Student: The binder covers a patch where the target's N-terminus and nearby strands lie beside a helix. The target is a HIT family protein from Pseudomonas aeruginosa: MIYSDDMANIIADAYPVSPGHLLITPRCHYPTLFDVPAEEQRHLLSLINQAKDLIGRFHCPDGYNVGINNGAAAGQTVPHVHIHVIPRYDGDAEDPRGRVRWVIPDKAKYWP

The starting binder is this nanobody: EVQLVESGGGLVQAGGSLRLSCVASGITLKDSLLAWYRQPPGNERDWVATIIDDDTYYADSVKGRFTVSRDNAKNTLYLQMNSLEPEDTATYYCWDFQYDIWGQGTLVTVSS

A model of the two together, with the target as the first chain:
């Protein structure tokens, strides 16, 4: 836990993909983002900016991936909302293009 | 080489106090984001307290009983634990966000 308020927490990922990988989670239990009331959804979104600023103080990322796995078909393994904020660094992947699209590898590329 | 080494754990009766220390080498703790975590026997690591700049944050279960502080001259993070309860029994770890490093832990056992 790095930050906590009435609605949500920011925590360091136990299995970070990259240096500074943070998670945003609601305090109340919701299985997926779509179960979260609209006011709390807006608050969770605002915390993405706060997580980005916090990461920027201690690391020097060149970009970010932000994502949520909702439901087992999308690879959710813990049935509680986790917003991943994953800092990216130039050269950490051979070809970084299309990242979110790689959820379906055969459909990821839209370029030659 | 960056290292964190915890000390000060031990056996204490319920209602007692302990002060844990975390000595850093290879980094300066000034301006760092530092945290204490604990791992109860057979359970996952839980967040305990965070210090960043002059701000401190505490888990609800320890608020009012535990105090996190830093001595920059000794490059040491402290956790003052008062009014200890059996539920506080755990291995306590210090952690640095910038380098994503953990100490080896110090065991605290609170007997009833």
């Amino acid at each position: 836990m790095i930050y906590s308020d009435d609605m949500a927490n920011i925590i360091a990922d136990a299995y970070p993909v990259s240096p500074g990988h943070l998670l945003i989670t609601p305090r109340c239990h919701y299985p997926t983002l779509f179960d979260v009331p609209a006011e709390e959804q807006r608050h969770l979104l605002s915390l993405i900016n706060q997580a980005k600023d916090l990461i920027g103080r201690f690391h020097c990322p060149d970009g970010y991936n932000v994502g949520i796995n909702n439901g087992a078909a999308a690879g959710q393994t813990v049935p509680h909302v986790h917003i991943h904020v994953i800092p990216r660094y130039d050269g950490d992947a051979e070809d970084p293009r299309g990242r979110v699209r790689w959820v379906i590898p055969d459909k990821a590329k839209y370029w030659p | 080489e960056v290292q964190l080494v915890e000390s000060g754990g031990g056996l204490v009766q319920a209602g007692g106090s302990l002060r844990l220390s975390c000595v850093a080498s290879g980094i300066t703790l000034k301006d760092s984001l530092l945290a204490w975590y604990r791992q109860p026997p057979g359970n996952e690591r839980d967040w305990v307290a965070t210090i960043i700049d002059d701000d401190t944050y505490y888990a609800d279960s320890v608020k009012g009983r535990f105090t996190v502080s830093r001595d920059n001259a000794k490059n040491t993070l402290y956790l003052q634990m008062n009014s200890l309860e059996p539920e506080d029994t755990a291995t306590y770890y210090c952690w640095d966000f910038q380098y994503d490093i953990w100490g080896q832990g110090t065991l605290v056992t609170v007997s009833s």

How do they meet?

Tutor: The structures and binding outcomes here are all computed, not measured. Numbering runs sequentially along each chain, without an antibody scheme. The binder's CDRs cover the target's Ile2, Leu22, Arg57 and Phe58, while framework residues Tyr37 and Trp47 hydrogen-bond to the backbone of target Met1. Each mutant is built on the best binder so far, the parent.

Student: In the binder, CDR1's Asp31 grazes target Phe58. CDR3's Phe97 packs against target Ile2, Gly20, Leu22, Phe58 and His59, with a backbone hydrogen bond to His59. Does D31S with F97H impair binding?

Tutor: Yes, predicted binding is severely impaired, and no reliable pose emerges. Histidine may be too polar for this largely hydrophobic site, though D31S could contribute.

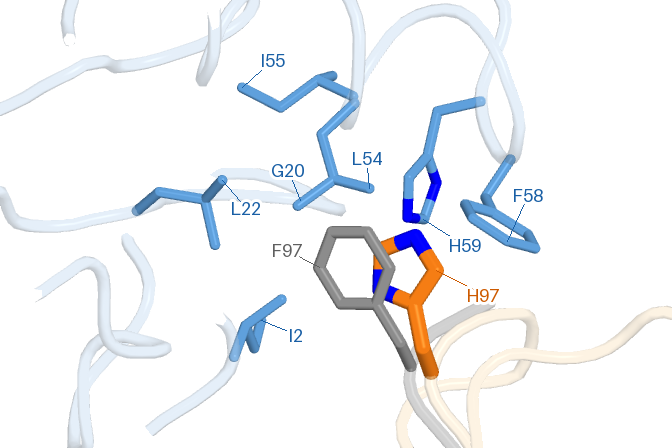
F97H overlaid on the parent's pose near target Ile2, Leu22 and Phe58, with the old side chain gray, the new one orange and target residues blue. These views use one predicted model apiece and draw its polar contacts as dashes; only those that persist from model to model count as bonds in the text.

Student: What happens to affinity with D31E and F97Q, at those same contacts?

Tutor: Predicted affinity falls steeply, again without a dependable pose. Glutamine offers a polar amide in place of a ring, a plausible cause.

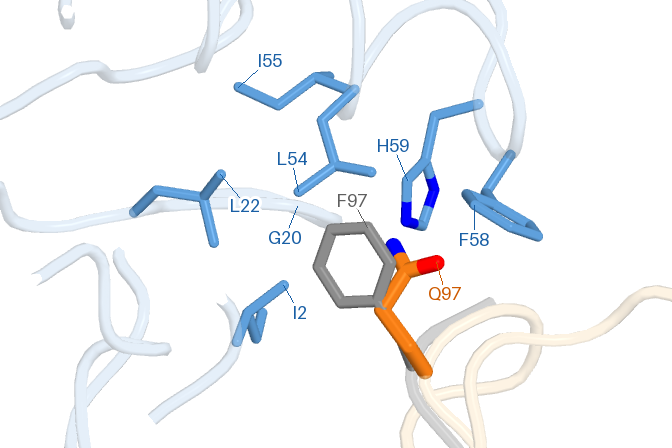
F97Q overlaid on the parent's pose near target Ile2, Leu22 and Phe58.

Student: Should F97L alone bind worse than the parent?

Tutor: Yes, it is predicted to bind far worse, with no convincing placement. Leucine is hydrophobic too, so the site seems to need a ring's size or flatness.

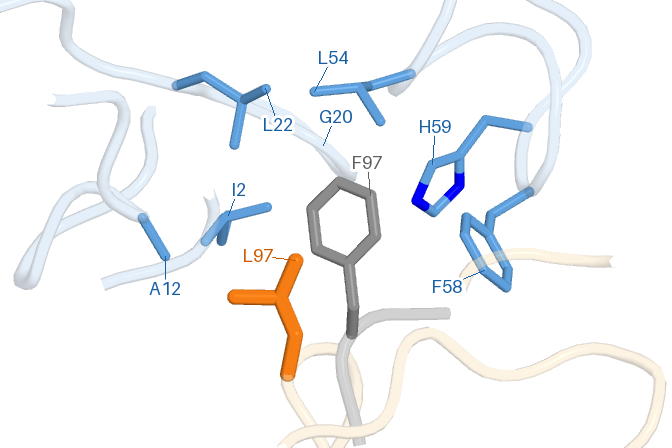
F97L near target Ile2, Leu22 and Phe58.

Student: CDR1's Leu33 rests on target Ile2 and Phe58. Does L33R with D31A impair binding?

Tutor: Yes, heavily, in the prediction, and the pose is uncertain. A charge probably suits those nonpolar neighbours poorly, but the mutations aren't separated.

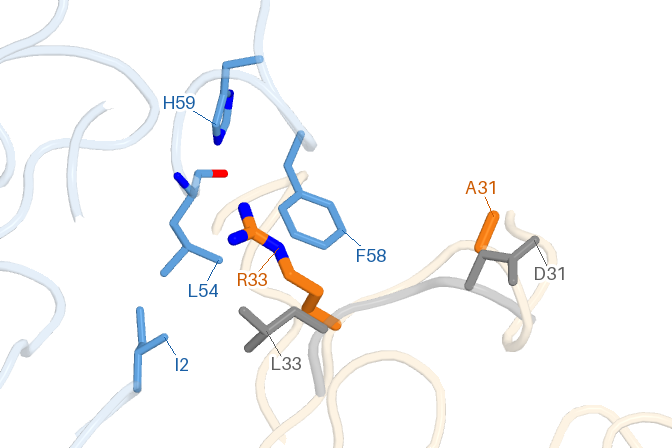
L33R and D31A overlaid on the parent's pose near target Ile2 and Phe58.

Student: What does F97S do to affinity, at the ring's site beside target Leu22?

Tutor: Computed affinity drops sharply, leaving no trustworthy pose. Little serine would presumably leave the site unfilled.

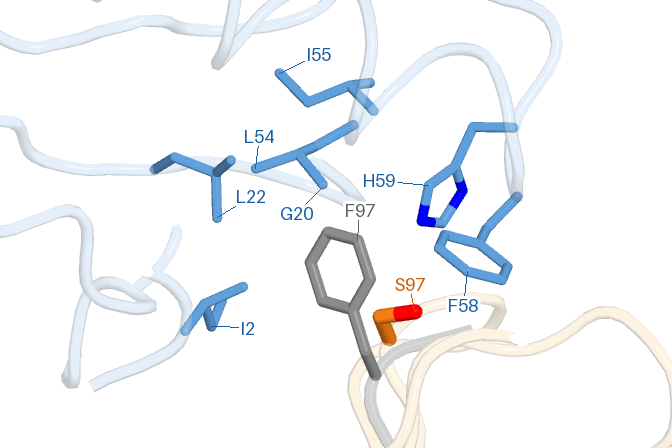
F97S near target Ile2, Leu22 and Phe58.

Student: CDR2's Ile52 lies against target Arg57 and Phe58. Should I52M with L33D, beside target Ile2, bind worse?

Tutor: Yes, worse than the parent is the expectation, with no settled pose. Burying aspartate's charge is costly, which makes it the likelier cause.

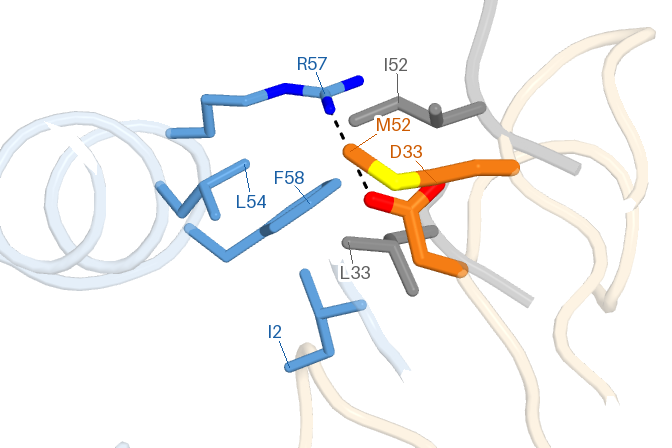
L33D and I52M near target Ile2, Arg57 and Phe58.

Student: CDR1's Ser32 only brushes target Phe58. Does S32A with I52M impair binding?

Tutor: No, it improves predicted binding, and this becomes the parent. The binder's Met52 reaches target Leu54 as well as Arg57 and Phe58, while Ala32 stays peripheral. The binder's Gln98 gains a hydrogen bond to the Phe58 backbone, and Phe97 loses its packing on His59. Methionine's reach may help, though either mutation could be responsible.

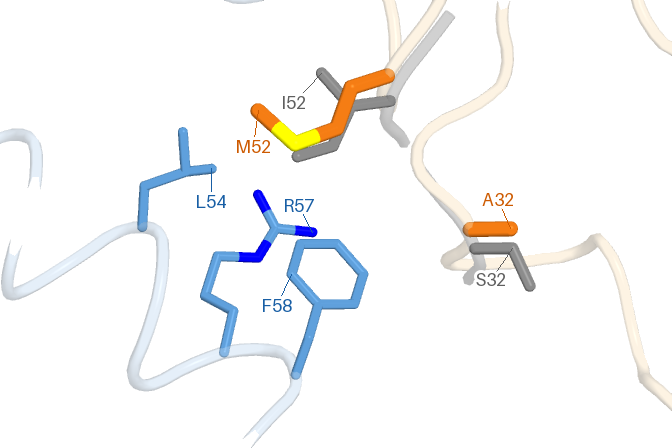
I52M and S32A near target Leu54, Arg57 and Phe58.

Student: CDR2's Tyr57 packs against target Ile2, Tyr3 and Ser4. What happens to affinity with Y57V and, at that helix contact, M52Q?

Tutor: Modelled affinity falls. Gln52 only skims the target's helix, and Val57 just grazes target Ser4. Glutamine is about methionine's length but polar, so lost hydrophobic packing may contribute.

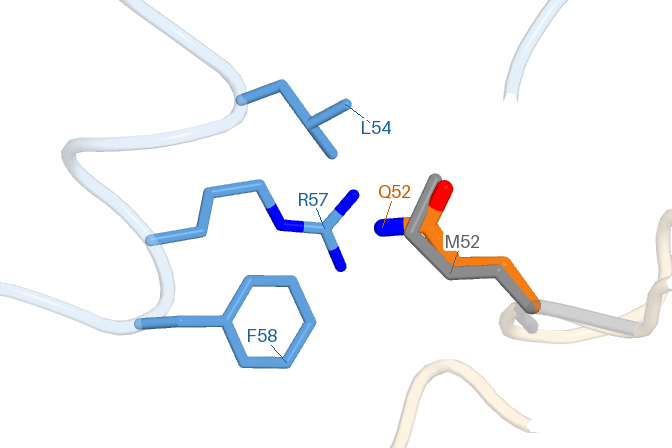
M52Q near target Leu54, Arg57 and Phe58.

Student: CDR2's Thr50 hydrogen-bonds to the backbone of target Met1. Should T50V with Y57I bind worse?

Tutor: Yes, far worse by prediction, with no credible pose. Valine has threonine's shape without its hydroxyl, so the missing bond may matter, as may the replaced tyrosine.

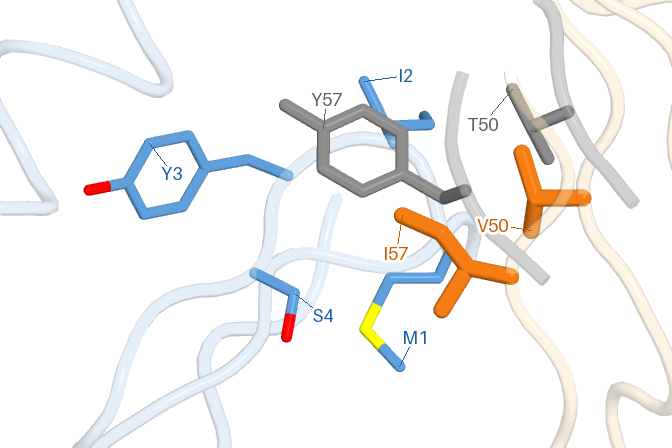
Y57I and T50V near target Met1, Ile2, Tyr3 and Ser4.

Student: CDR2's Asp53 forms a salt bridge with target Arg57, and the binder's Asp31 grazes Arg57 and Phe58. Does D31N with D53Y impair binding?

Tutor: Yes, predicted binding is impaired. Tyr53 hardly meets Arg57, Asn31 only brushes Phe58, and the binder's Met52 loses its packing on Arg57. The salt bridge may hold that arginine in place.

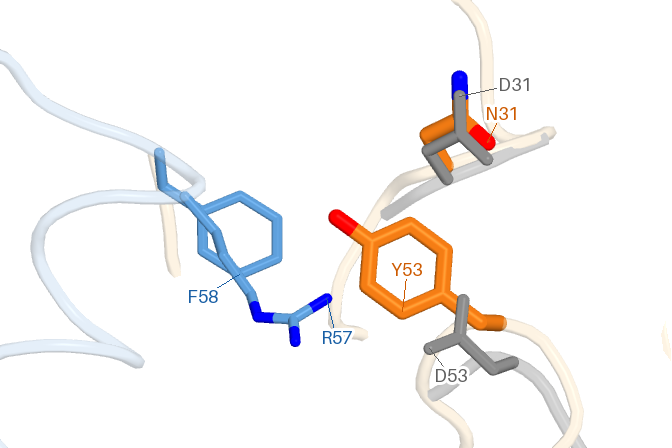
D53Y and D31N near target Arg57 and Phe58.

Student: The binder's Leu33 now touches target Ile2, Leu54 and Phe58. What happens to affinity with L33W and, beside target Met1, T50I?

Tutor: Predicted affinity plunges, and no firm pose appears. Tryptophan may crowd its neighbours, and isoleucine cannot make threonine's side-chain hydrogen bond.

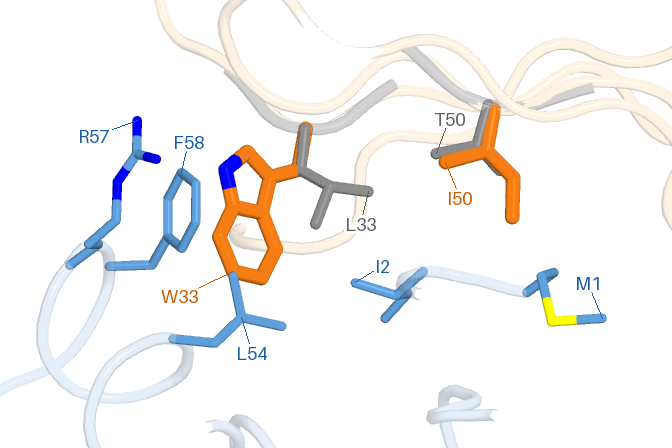
L33W and T50I overlaid on the parent's pose near target Met1, Ile2 and Phe58.

Student: The parent's Phe97 contacts target Ile2, Ala12, Gly20, Leu22 and Phe58. Should F97Y bind worse?

Tutor: No, it should bind better, by prediction, and becomes the parent. Tyr97 trades Ala12 for His59, keeps the other contacts and hydrogen-bonds to the backbone of target Gly20. As the only mutation, it earns the credit, probably by adding a bonding hydroxyl while retaining the ring.

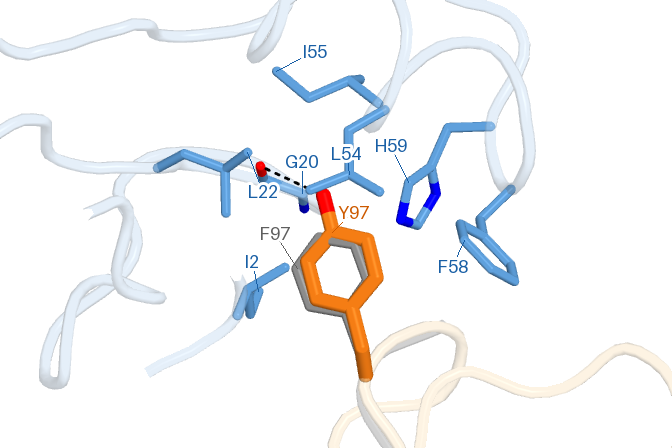
F97Y near target Gly20, Leu22, Phe58 and His59.

Student: Does L33I, on the target's hydrophobic patch, with D53I, at the salt bridge, impair binding?

Tutor: Yes, computed binding weakens. Ile33 keeps target Ile2 and Phe58 but misses Leu54. Ile53 scarcely touches target Arg57, and the binder's Met52 stops packing on Arg57 and Phe58. Losing the charge pair may again loosen this region.

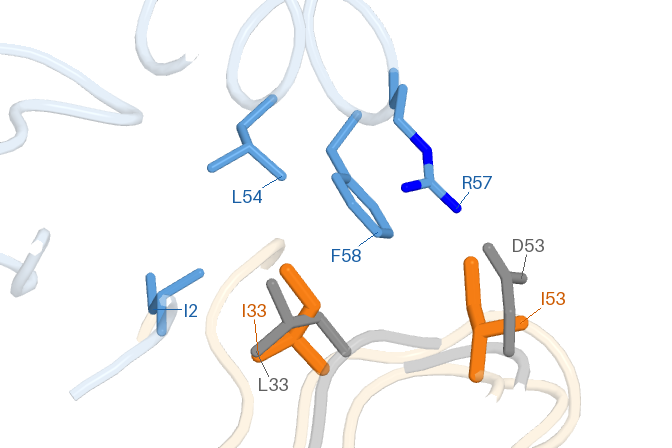
L33I and D53I near target Ile2, Leu54, Arg57 and Phe58.

Student: What happens to affinity with M52F, against the target's helix, and Y97F, beside target Gly20?

Tutor: Predicted affinity falls. Phe52 keeps methionine's partners, but Phe97 lacks the bond to Gly20. The reversion could explain the decline, so M52F remains unresolved.

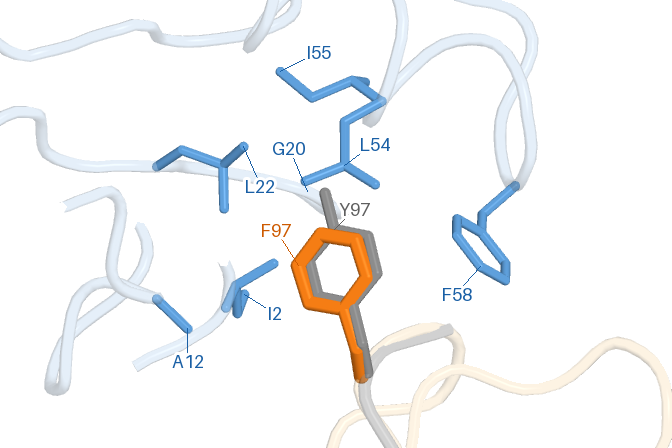
Y97F near target Gly20, Leu22 and Phe58.

Student: Should Y97F with D53G, opposite target Arg57, bind worse?

Tutor: Yes, it is expected to bind worse than the parent. Gly53 makes no lasting contact, and the bond to target Gly20 disappears too. Both losses probably count.

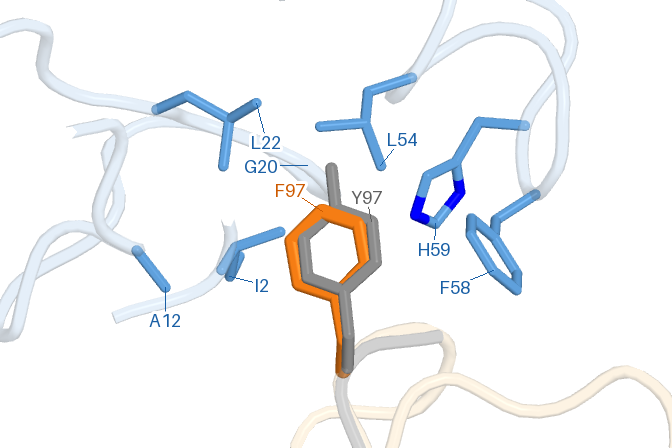
Y97F near target Gly20, Leu22, Phe58 and His59.

Student: CDR2's Asp55 has no steady contact, and the binder's Tyr57 now rests on target Tyr3 and Ser4. Does D55K with Y57T impair binding?

Tutor: No, predicted binding improves, making this the parent. Neither new residue touches the target consistently, so the contacts don't explain the gain. The tyrosine's packing appears dispensable here.

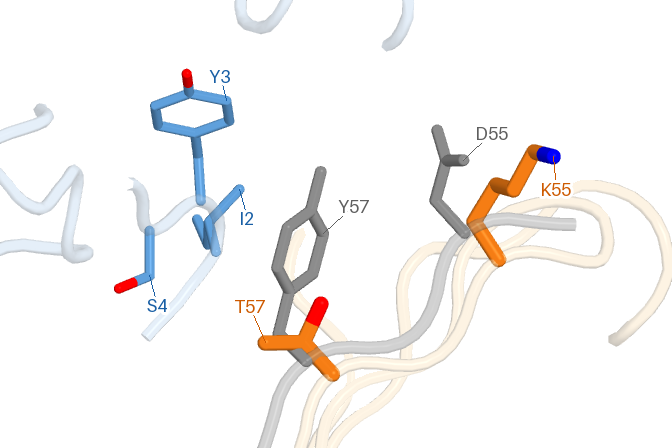
Y57T and D55K near target Ile2, Tyr3 and Ser4.

Student: CDR3's Gln98 packs on target Phe58 and bonds to its backbone, while the binder's Leu33 touches Ile2 and Phe58. What happens to affinity with L33K and Q98A?

Tutor: Modelled affinity falls greatly, with no reliable pose. Lysine brings charge to a nonpolar spot and alanine removes the amide, so both may disturb the hold on Phe58.

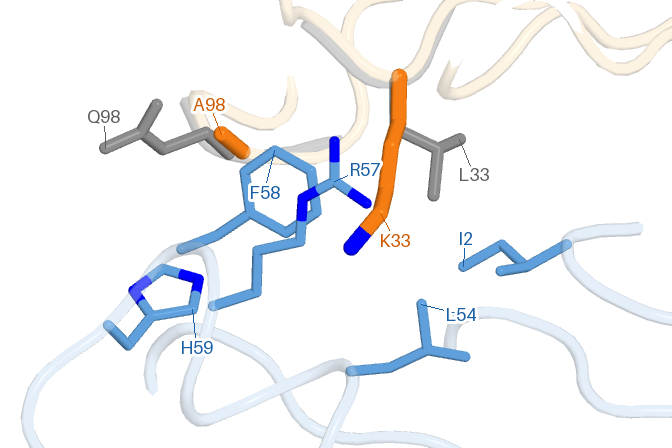
L33K and Q98A overlaid on the parent's pose near target Ile2 and Phe58.

Student: Which design is best overall?

Tutor: The one carrying S32A, I52M, D55K, Y57T and F97Y: EVQLVESGGGLVQAGGSLRLSCVASGITLKDALLAWYRQPPGNERDWVATIMDDKTTYADSVKGRFTVSRDNAKNTLYLQMNSLEPEDTATYYCWDYQYDIWGQGTLVTVSS

It is predicted to bind far better than the start, with moderate confidence in the interface.

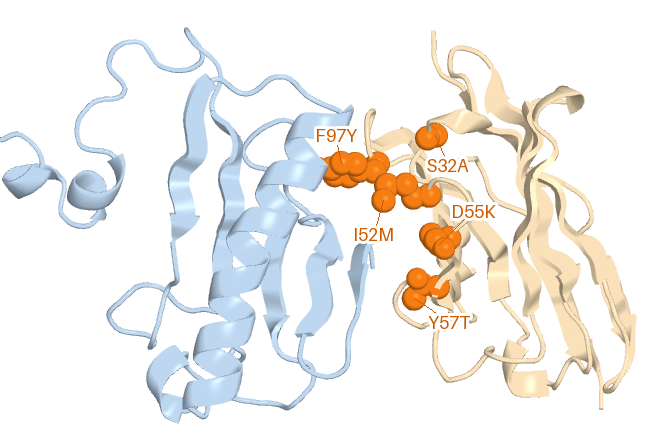
The final complex, with the target pale blue, the binder pale orange and side chains that differ from the start as orange spheres.

Student: What does this target want from a binder?

Tutor: The predictions favor hydrophobic cover for its Ile2, Leu22 and Phe58, ringed by specific polar contacts. The clearest case is binder position 97: a six-membered aromatic ring, preferably tyrosine bonding to target Gly20, rather than histidine, glutamine, leucine or serine.

The other preferences come from paired mutations and are less certain. In the binder, they favor leucine at 33, methionine at 52 against the helix, aspartate at 53 for target Arg57, and Thr50 and Gln98 for the backbones of target Met1 and Phe58. They argue against charge or extra bulk at 33, a polar side chain at 52, and giving up the salt bridge or those hydrogen bonds.